The target was an acyl carrier protein from unclassified Acidobacteriota.

Target sequence: MNADEIRTAIRKSVNRITGVAADDIRDTSSYRDDLGLDSLSMLELTVDIEYAFKIKVPEERLATIKTVNDTIQLVQEFLPAQA

Starting nanobody, numbered sequentially along the chain: QVQLQESGGGLVEAGGSLRLSCLGSGLTFGLHANGWFRQAPGKEREFVASIFTRTGNTNYADSVKGRFTISRDNAKNTVYLQMSSLKPEDTAVYYCAGFGPGSPPVWGQGTQVTVSS

Structure prediction before any mutation:
């Protein structure tokens, strides 16, 4: 799966949730520190991502996600071999 | 209009159990996940548990793991939170939320849980 496709989906979701422009959301952006997401917003993001890519995200892995890049890596790890 | 209504709260002694219910109306296809959140007076709202409808994946806050179980009865459009081994620090208003992709959360009005020592 192409990381650019994953990044685009994350940016779209974060833009909807926070109002931050998609172009201002970088791989290094911290959800909490830079983008202002709280636990509720992280669940919203997870719903969007799990739906978009048909993946399951274990609860302990949600706690480790700090940045957009972390999320890209997580999605790539949990993607089925082919969508 | 989509609405959620919590019930089942009340006063319970420490170590006791309660089951909260969250009844949805006006929605069946828009919710891909449900969650329980809680807020004690003077504190920020805190995630408790979530369940994804399609996958069955559940998530819990560390503070409730092993004590609380979230479940969903799709036929009744109802989400449950089974709470066991309750502690005074579990005292809060508990809110149910519904989550659909690309949409803001839908919230219930809350149900009070009070755990006495």
């Amino acid at each position: 799966m192409n990381a650019d496709e994953i990044r685009t989906a994350i940016r779209k979701s974060v833009n909807r949730i926070t109002g931050v422009a998609a172009d201002d959301i970088r791989d290094t952006s911290s959800y909490r520190d830079d983008l202002g997401l709280d636990s509720l917003s992280m669940l919203e993001l997870t719903v969007d991502i799990e739906y978009a890519f048909k993946i399951k995200v274990p609860e302990e892995r949600l706690a480790t996600i700090k940045t957009v890049n972390d999320t890209i890596q997580l999605v790539q790890e949990f993607l089925p071999a082919q969508a | 209009q989509v609405q959620l209504q919590e019930s089942g709260g009340g006063l319970v002694e420490a170590g006791g159990s309660l089951r909260l219910s969250c009844l949805g109306s006006g929605l069946t296809f828009g919710l891909h996940a449900n969650g329980w959140f809680r807020q004690a007076p003077g504190k920020e709202r805190e995630f408790v548990a979530s369940i994804f409808t399609r996958t069955g994946n559940t998530n819990y806050a560390d503070s409730v793991k092993g004590r609380f179980t979230i479940s969903r009865d799709n036929a009744k459009n109802t989400v449950y939170l089974q709470m066991s081994s309750l502690k005074p620090e579990d005292t809060a208003v508990y809110y149910c939320a519904g989550f659909g992709p690309g949409s803001p959360p839908v919230w219930g009005q809350g149900t009070q849980v009070t755990v006495s020592s």

All structures and effects on binding were computational predictions, not measurements.

## Variant 1

Tryptophan in place of the binder's Phe52, serine in place of Phe99 and glutamate in place of Gly102 gave a large predicted loss. Both phenylalanines had packed against target Leu43 and Val47, and the Gly102 backbone had hydrogen-bonded to target Asp48. No reliable complex emerged to show which edit mattered. The starting design remained the parent, the best design so far.

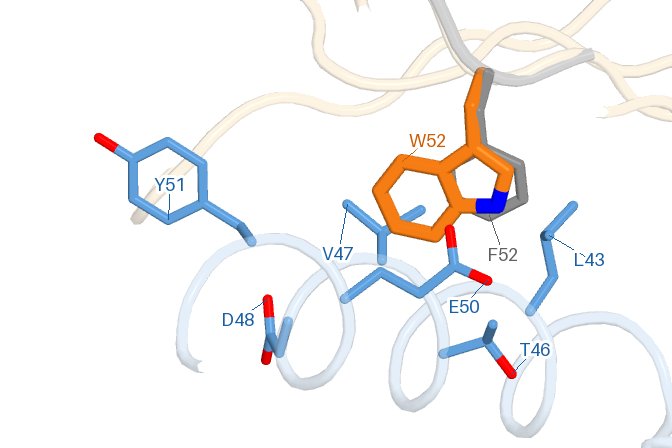
Tryptophan in place of Phe52, overlaid on the parent's pose, with the old side chain gray, the new one orange and target residues, including Leu43 and Val47, blue. These views use one predicted model apiece and draw its polar contacts as dashes; the description keeps to bonds found in a majority of the models.

## Variant 2

With valine in place of Ser50, leucine in place of Phe52 and isoleucine in place of Pro104, predicted affinity was much lower. The variant could not be placed with confidence. The Phe52 ring had covered target Leu43, Thr46, Val47 and Glu50, a surface that leucine may be too small to span.

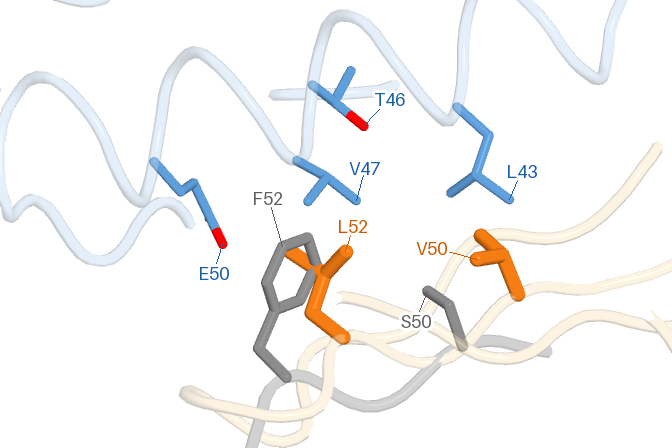
Leucine in place of Phe52 and valine in place of Ser50, near target Leu43 and Val47.

## Variant 3

Glutamate in place of Arg54 was predicted to improve binding. The arginine, in CDR2, had lain against target Lys54, pairing like charges. Glutamate instead packed against target Lys56 and formed a salt bridge with it, suggesting that this basic edge suits an acidic partner. This variant became the parent.

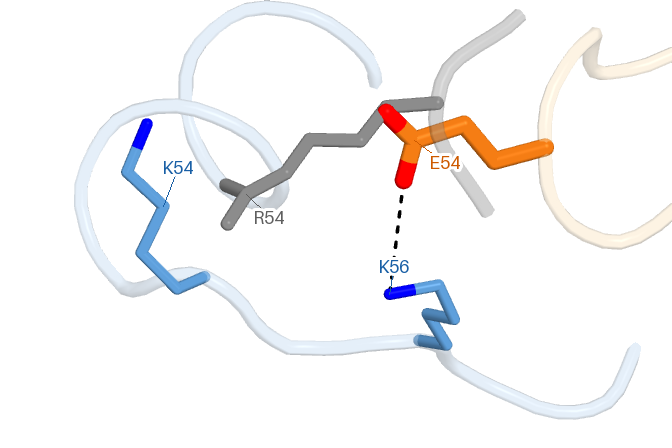
Glutamate in place of Arg54, with target Lys54 and Lys56.

## Variant 4

The predicted effect of tryptophan in place of Phe52, glutamine in place of Thr55 and lysine in place of Thr58 was strongly negative. Trp52 kept target Val47 and Glu50 but lost Leu43 and Thr46. The binder's Glu54 salt bridge also disappeared, and a new one from binder Lys65 to target Glu59 evidently did not compensate.

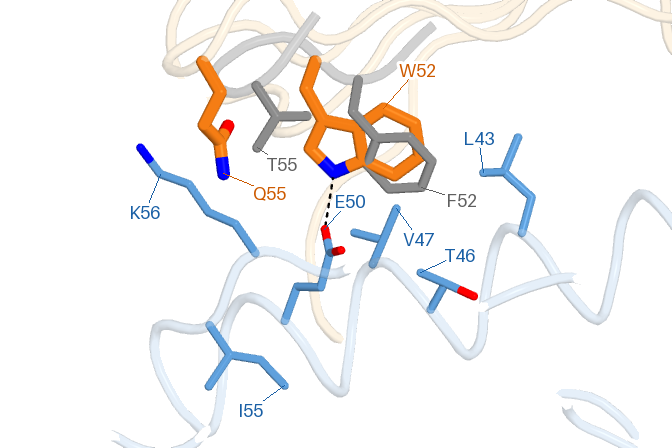
Tryptophan in place of Phe52 and glutamine in place of Thr55, near target Val47, Glu50 and Lys56.

## Variant 5

Glutamine in place of Glu54, isoleucine in place of Thr58 and aspartate in place of Ser103 produced a predicted loss. Asp103 preserved the backbone hydrogen bond to target Arg16, and position 58 still only grazed the target. Neutral Gln54 gave up the salt bridge to target Lys56, the likeliest cause, though it was not tested alone.

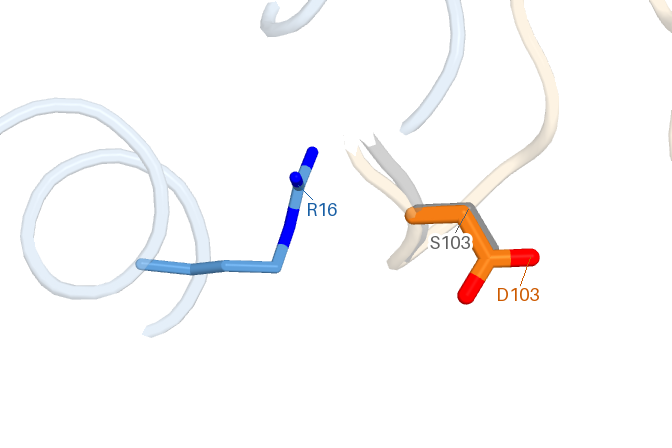
Aspartate in place of Ser103, beside target Arg16.

## Variant 6

Glycine in place of Ala33, tryptophan in place of Phe52 and leucine in place of Phe99 were predicted to impair binding severely. Changing both rings over target Leu43 may have disrupted the hydrophobic packing, but the modelled complex was too uncertain to confirm this.

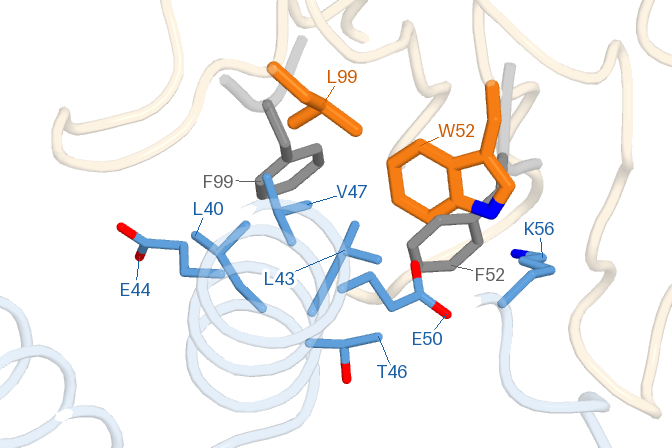
Tryptophan in place of Phe52 and leucine in place of Phe99, near target Leu40, Leu43 and Val47.

## Variant 7

Leucine in place of Pro101, serine in place of Gly102 and glycine in place of Ser103 lowered predicted affinity sharply. In the parent, Pro101 rested on target Val47 and Tyr51, while the next two residues made backbone hydrogen bonds to target Asp48 and Arg16. No dependable pose was found; removing proline and shifting glycine may have reshaped CDR3.

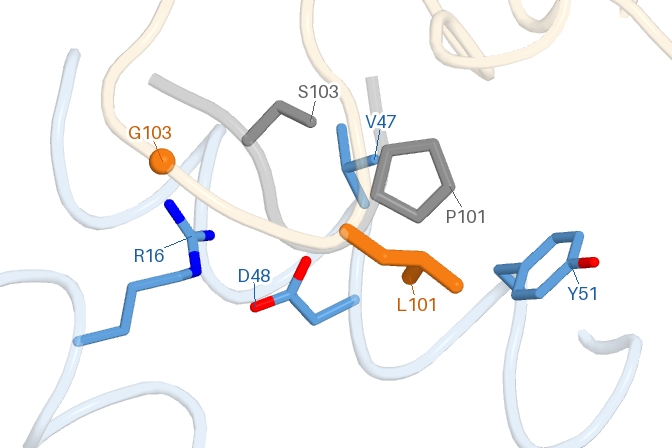
Leucine in place of Pro101 and glycine in place of Ser103, with target Arg16, Asp48 and Tyr51.

## Variant 8

Leucine in place of Phe99, arginine in place of Gly100 and phenylalanine in place of Gly102 gave a predicted gain. Phe102 retained the backbone hydrogen bond to target Asp48 and added packing against target Lys12, Ser13, Asp48, Tyr51 and Ala52. Leu99 kept target Leu43 and Glu44 but not Leu40, and position 100 stayed marginal. The surface buried by the new ring plausibly drove the gain, although no edit was isolated. All three were carried forward.

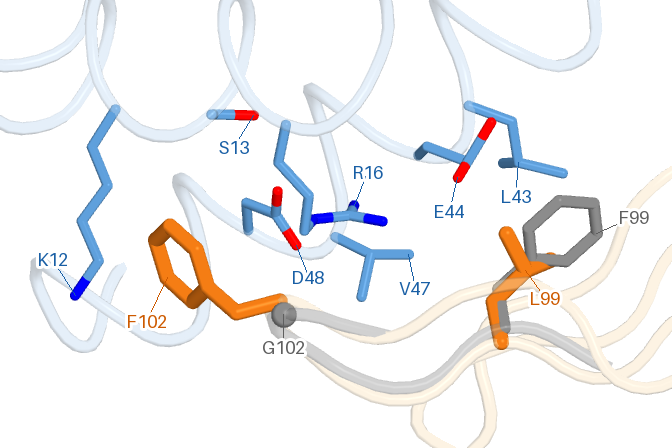
Phenylalanine in place of Gly102 and leucine in place of Phe99, with target Lys12, Ser13, Leu43 and Asp48.

## Variant 9

For methionine in place of Leu99, tyrosine in place of Pro101 and lysine in place of Pro105, the predicted effect was strongly negative. Pro101 had contacted target Val47 and Tyr51, and Pro105 target Leu40 and Glu44. These prolines may also stiffen the loop, but without a credible pose the cause stayed unresolved.

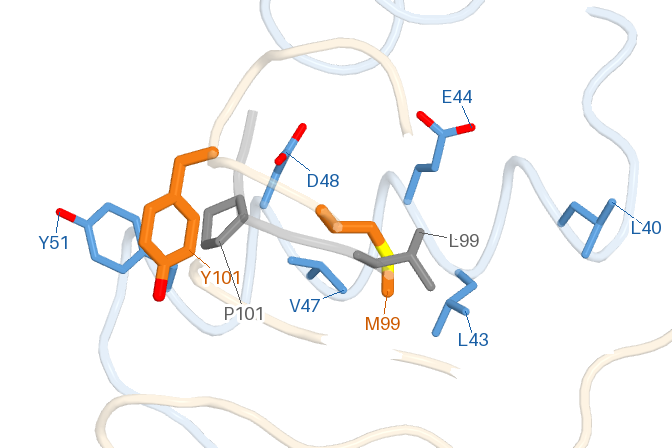
Methionine in place of Leu99 and tyrosine in place of Pro101, near target Leu43, Val47 and Tyr51.

## Variant 10

Asparagine in place of Leu99, on its own, caused a large predicted loss. Leucine had packed against target Leu43 and Glu44, whereas asparagine sat against Leu43 and Val47. Burying a polar amide on these nonpolar side chains was probably costly, despite a new contact between binder Asn57 and target Glu59.

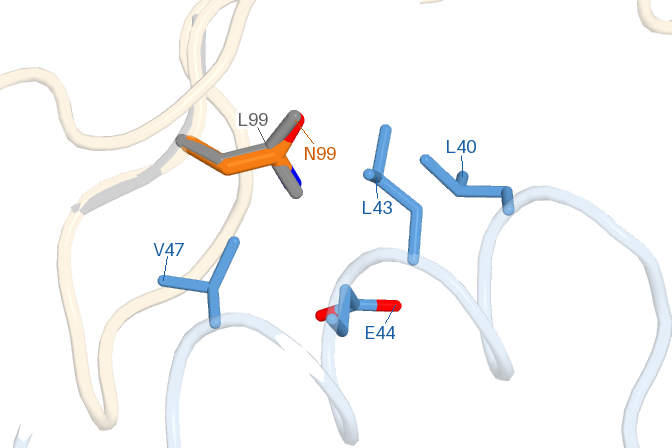
Asparagine in place of Leu99, with target Leu40, Leu43, Glu44 and Val47.

## Variant 11

With histidine in place of Phe52, predicted affinity was lower. Histidine hydrogen-bonded to target Glu50 but surrendered the packing across target Leu43, Thr46, Val47 and Glu50. The polar bond appeared to be a poor exchange for broad nonpolar coverage.

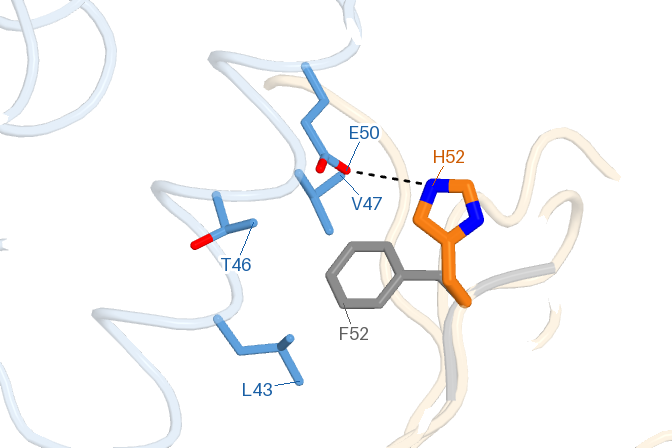
Histidine in place of Phe52, with target Leu43, Thr46, Val47 and Glu50.

## Variant 12

Valine in place of Arg100, tryptophan in place of Pro104 and histidine in place of Pro105 were predicted to impair binding greatly. Of the original residues, only Pro105 had made substantial contact, with target Leu40 and Glu44. The variant's placement was uncertain, leaving lost packing and altered loop shape as possible explanations.

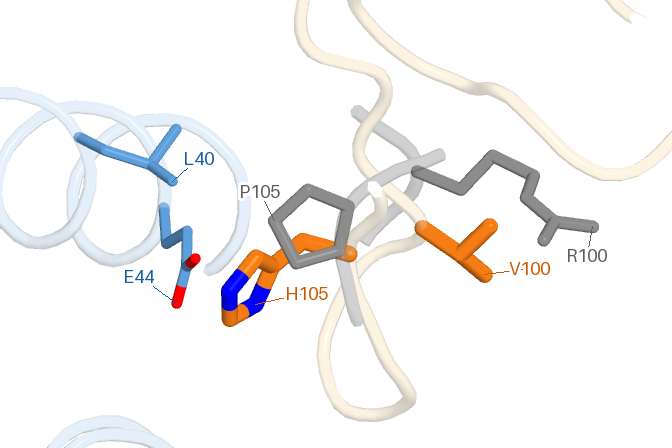
Histidine in place of Pro105 and valine in place of Arg100, with target Leu40 and Glu44.

## Variant 13

Leucine in place of Ala33, aspartate in place of Asn57 and proline in place of Leu99 led to a large predicted loss. Asn57 had hydrogen-bonded to the backbone of target Val57, and Leu99 had covered target Leu43 and Glu44. Proline might distort the base of CDR3, but there was no trustworthy complex to inspect.

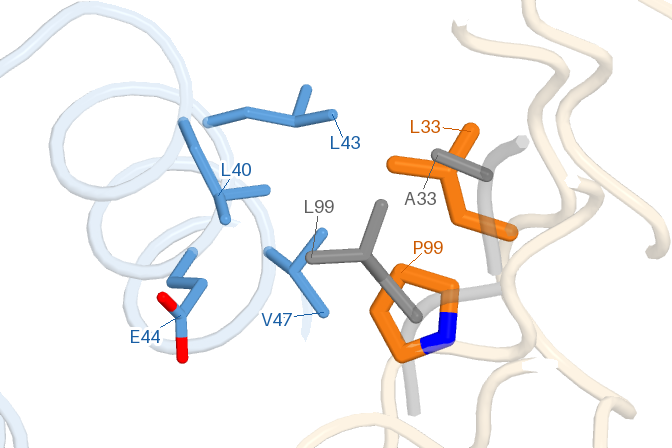
Proline in place of Leu99 and leucine in place of Ala33, near target Leu43 and Val47.

## Variant 14

With asparagine in place of Ser50, tryptophan in place of Phe102 and glycine in place of Pro105, predicted affinity was far lower. Asn50 still met target Leu43, but Trp102 lost target Tyr51 and Ala52, while Gly105 lost target Leu40 and scarcely reached Glu44. Binder Phe52 also slipped off target Val47, so the penalty may reflect thinner packing at several sites.

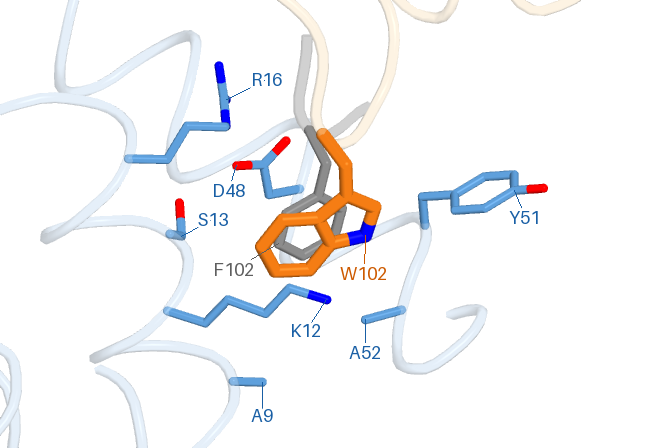
Tryptophan in place of Phe102, with target Lys12, Ser13, Asp48 and Tyr51.

## Variant 15

Serine in place of Gly30 left predicted affinity essentially unchanged. Neither residue at this CDR1 position made persistent contact with the target, consistent with the neutral result. The parent was retained.

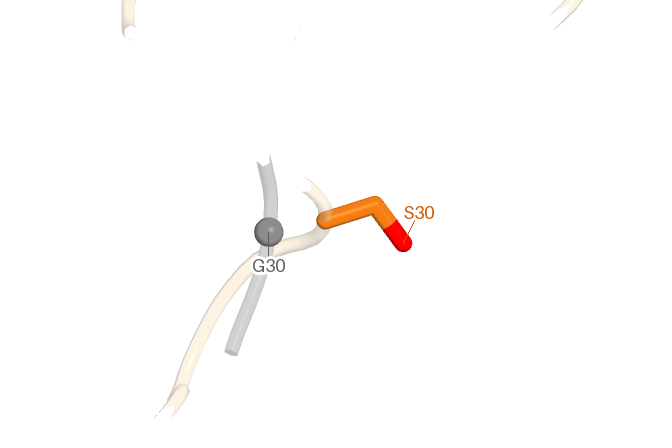
Serine in place of Gly30, with no target residue close enough to draw.

## Variant 16

The predicted effect of serine in place of Phe29, serine in place of Thr55 and glutamine in place of Asn59 was positive. Asn59 had only brushed target Glu59, whereas the longer glutamine reached target Leu62. Position 55 stayed against target Lys56, position 29 still lacked stable contact, and binder His32 gained packing on target Glu50. The added contacts may explain the gain, but the edits were not separated. All three entered the parent.

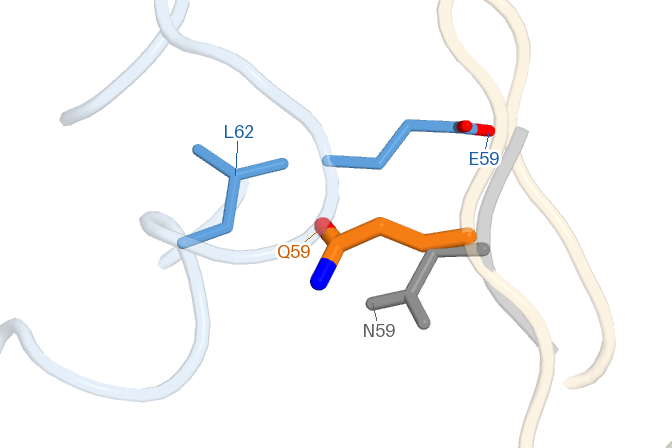
Glutamine in place of Asn59, with target Glu59 and Leu62.

## Variant 17

Serine in place of Phe52, tryptophan in place of Leu99 and alanine in place of Pro101 brought a large predicted loss. Trp99 added contact with target Val47, and Ala101 kept proline's partners, but Ser52 no longer engaged the target. Binder His32 and Gln59 also lost target Glu50 and Leu62, respectively. Removal of the Phe52 ring was a likely contributor.

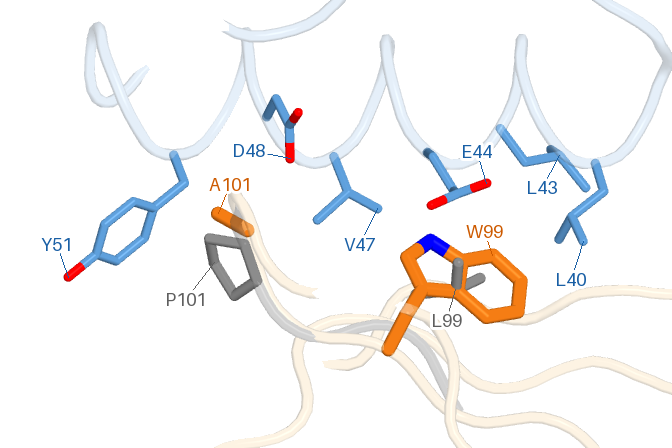
Tryptophan in place of Leu99 and alanine in place of Pro101, near target Leu43, Val47 and Tyr51.

## Variant 18

Valine in place of Ser50, glutamine in place of Thr58 and lysine in place of Leu99 were predicted to impair binding severely. Lys99 formed a salt bridge with target Asp48, but left target Leu43 and approached the like-charged Arg16. Gln58 lost the hydrogen bonds that Thr58 made to target Glu59 in this parent, and binder His32 lost target Glu50. Together, these costs apparently outweighed the new ion pair.

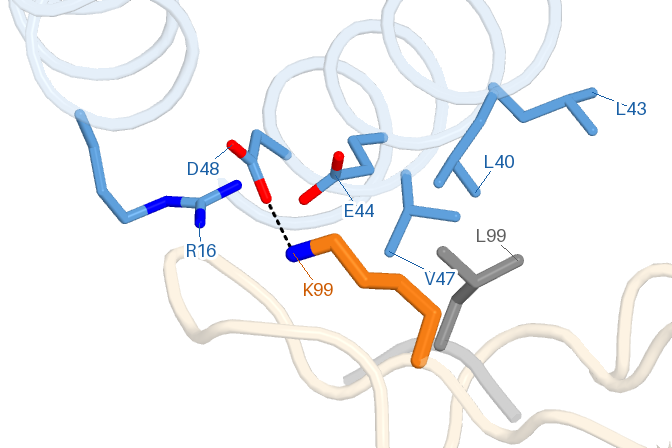
Lysine in place of Leu99, with target Arg16, Leu43, Glu44 and Asp48.

## Variant 19

Serine in place of His32, tyrosine in place of Glu54 and leucine in place of Phe102 lowered predicted affinity. Ser32 lost the hydrogen bond to target Glu50, and Tyr54 lacked the salt bridge to target Lys56. Leu102 kept target Asp48 and Tyr51 but not Lys12, Ser13 or Ala52. Any of these changes could have contributed.

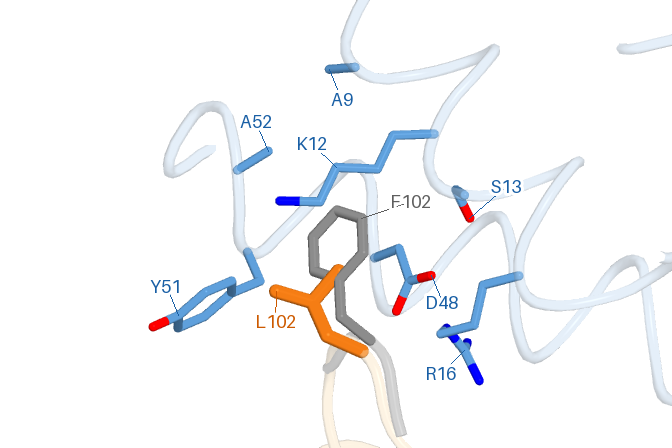
Leucine in place of Phe102, with target Lys12, Ser13, Asp48 and Tyr51.

## Final design and target preferences

Variant 16 was the best design, with predicted affinity far higher than at the start. It carried Glu54 from variant 3; Leu99, Arg100 and Phe102 from variant 8; and its own Ser29, Ser55 and Gln59.

Final sequence: QVQLQESGGGLVEAGGSLRLSCLGSGLTSGLHANGWFRQAPGKEREFVASIFTESGNTQYADSVKGRFTISRDNAKNTVYLQMSSLKPEDTAVYYCAGLRPFSPPVWGQGTQVTVSS

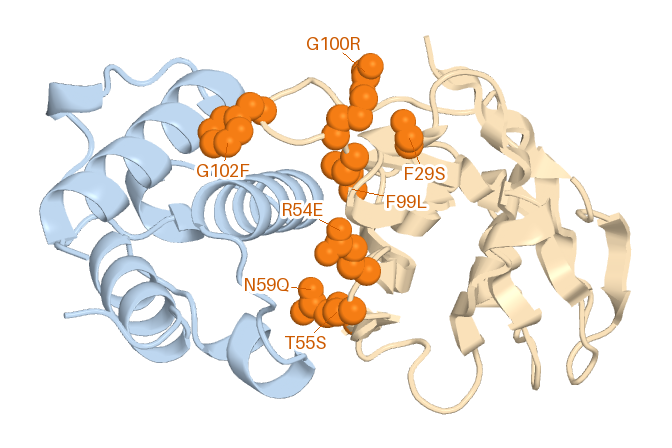
The final complex, with the target pale blue, the binder pale orange and side chains that differ from the start as orange spheres.

The predictions favored nonpolar coverage of the target helix bearing Leu40, Leu43 and Val47. Single edits supported phenylalanine over histidine at binder position 52 and leucine over asparagine at 99. Combined edits suggested keeping the binder's Pro101 and Pro105 against this helix, with Phe102 spanning target Lys12, Ser13, Tyr51 and Ala52 and the CDR3 backbone hydrogen-bonding to target Asp48 and Arg16.

Around this core, the predictions favored an acidic side chain at binder position 54, facing target Lys56. With less certainty, they supported binder His32 and Thr58 as hydrogen-bond partners for target Glu50 and Glu59, and binder Gln59 against target Leu62. They argued against polar or charged residues at binder position 99, smaller side chains at 52, tryptophan at 52 or 102, and removal of the CDR3 prolines, although most of these were tested only in combination.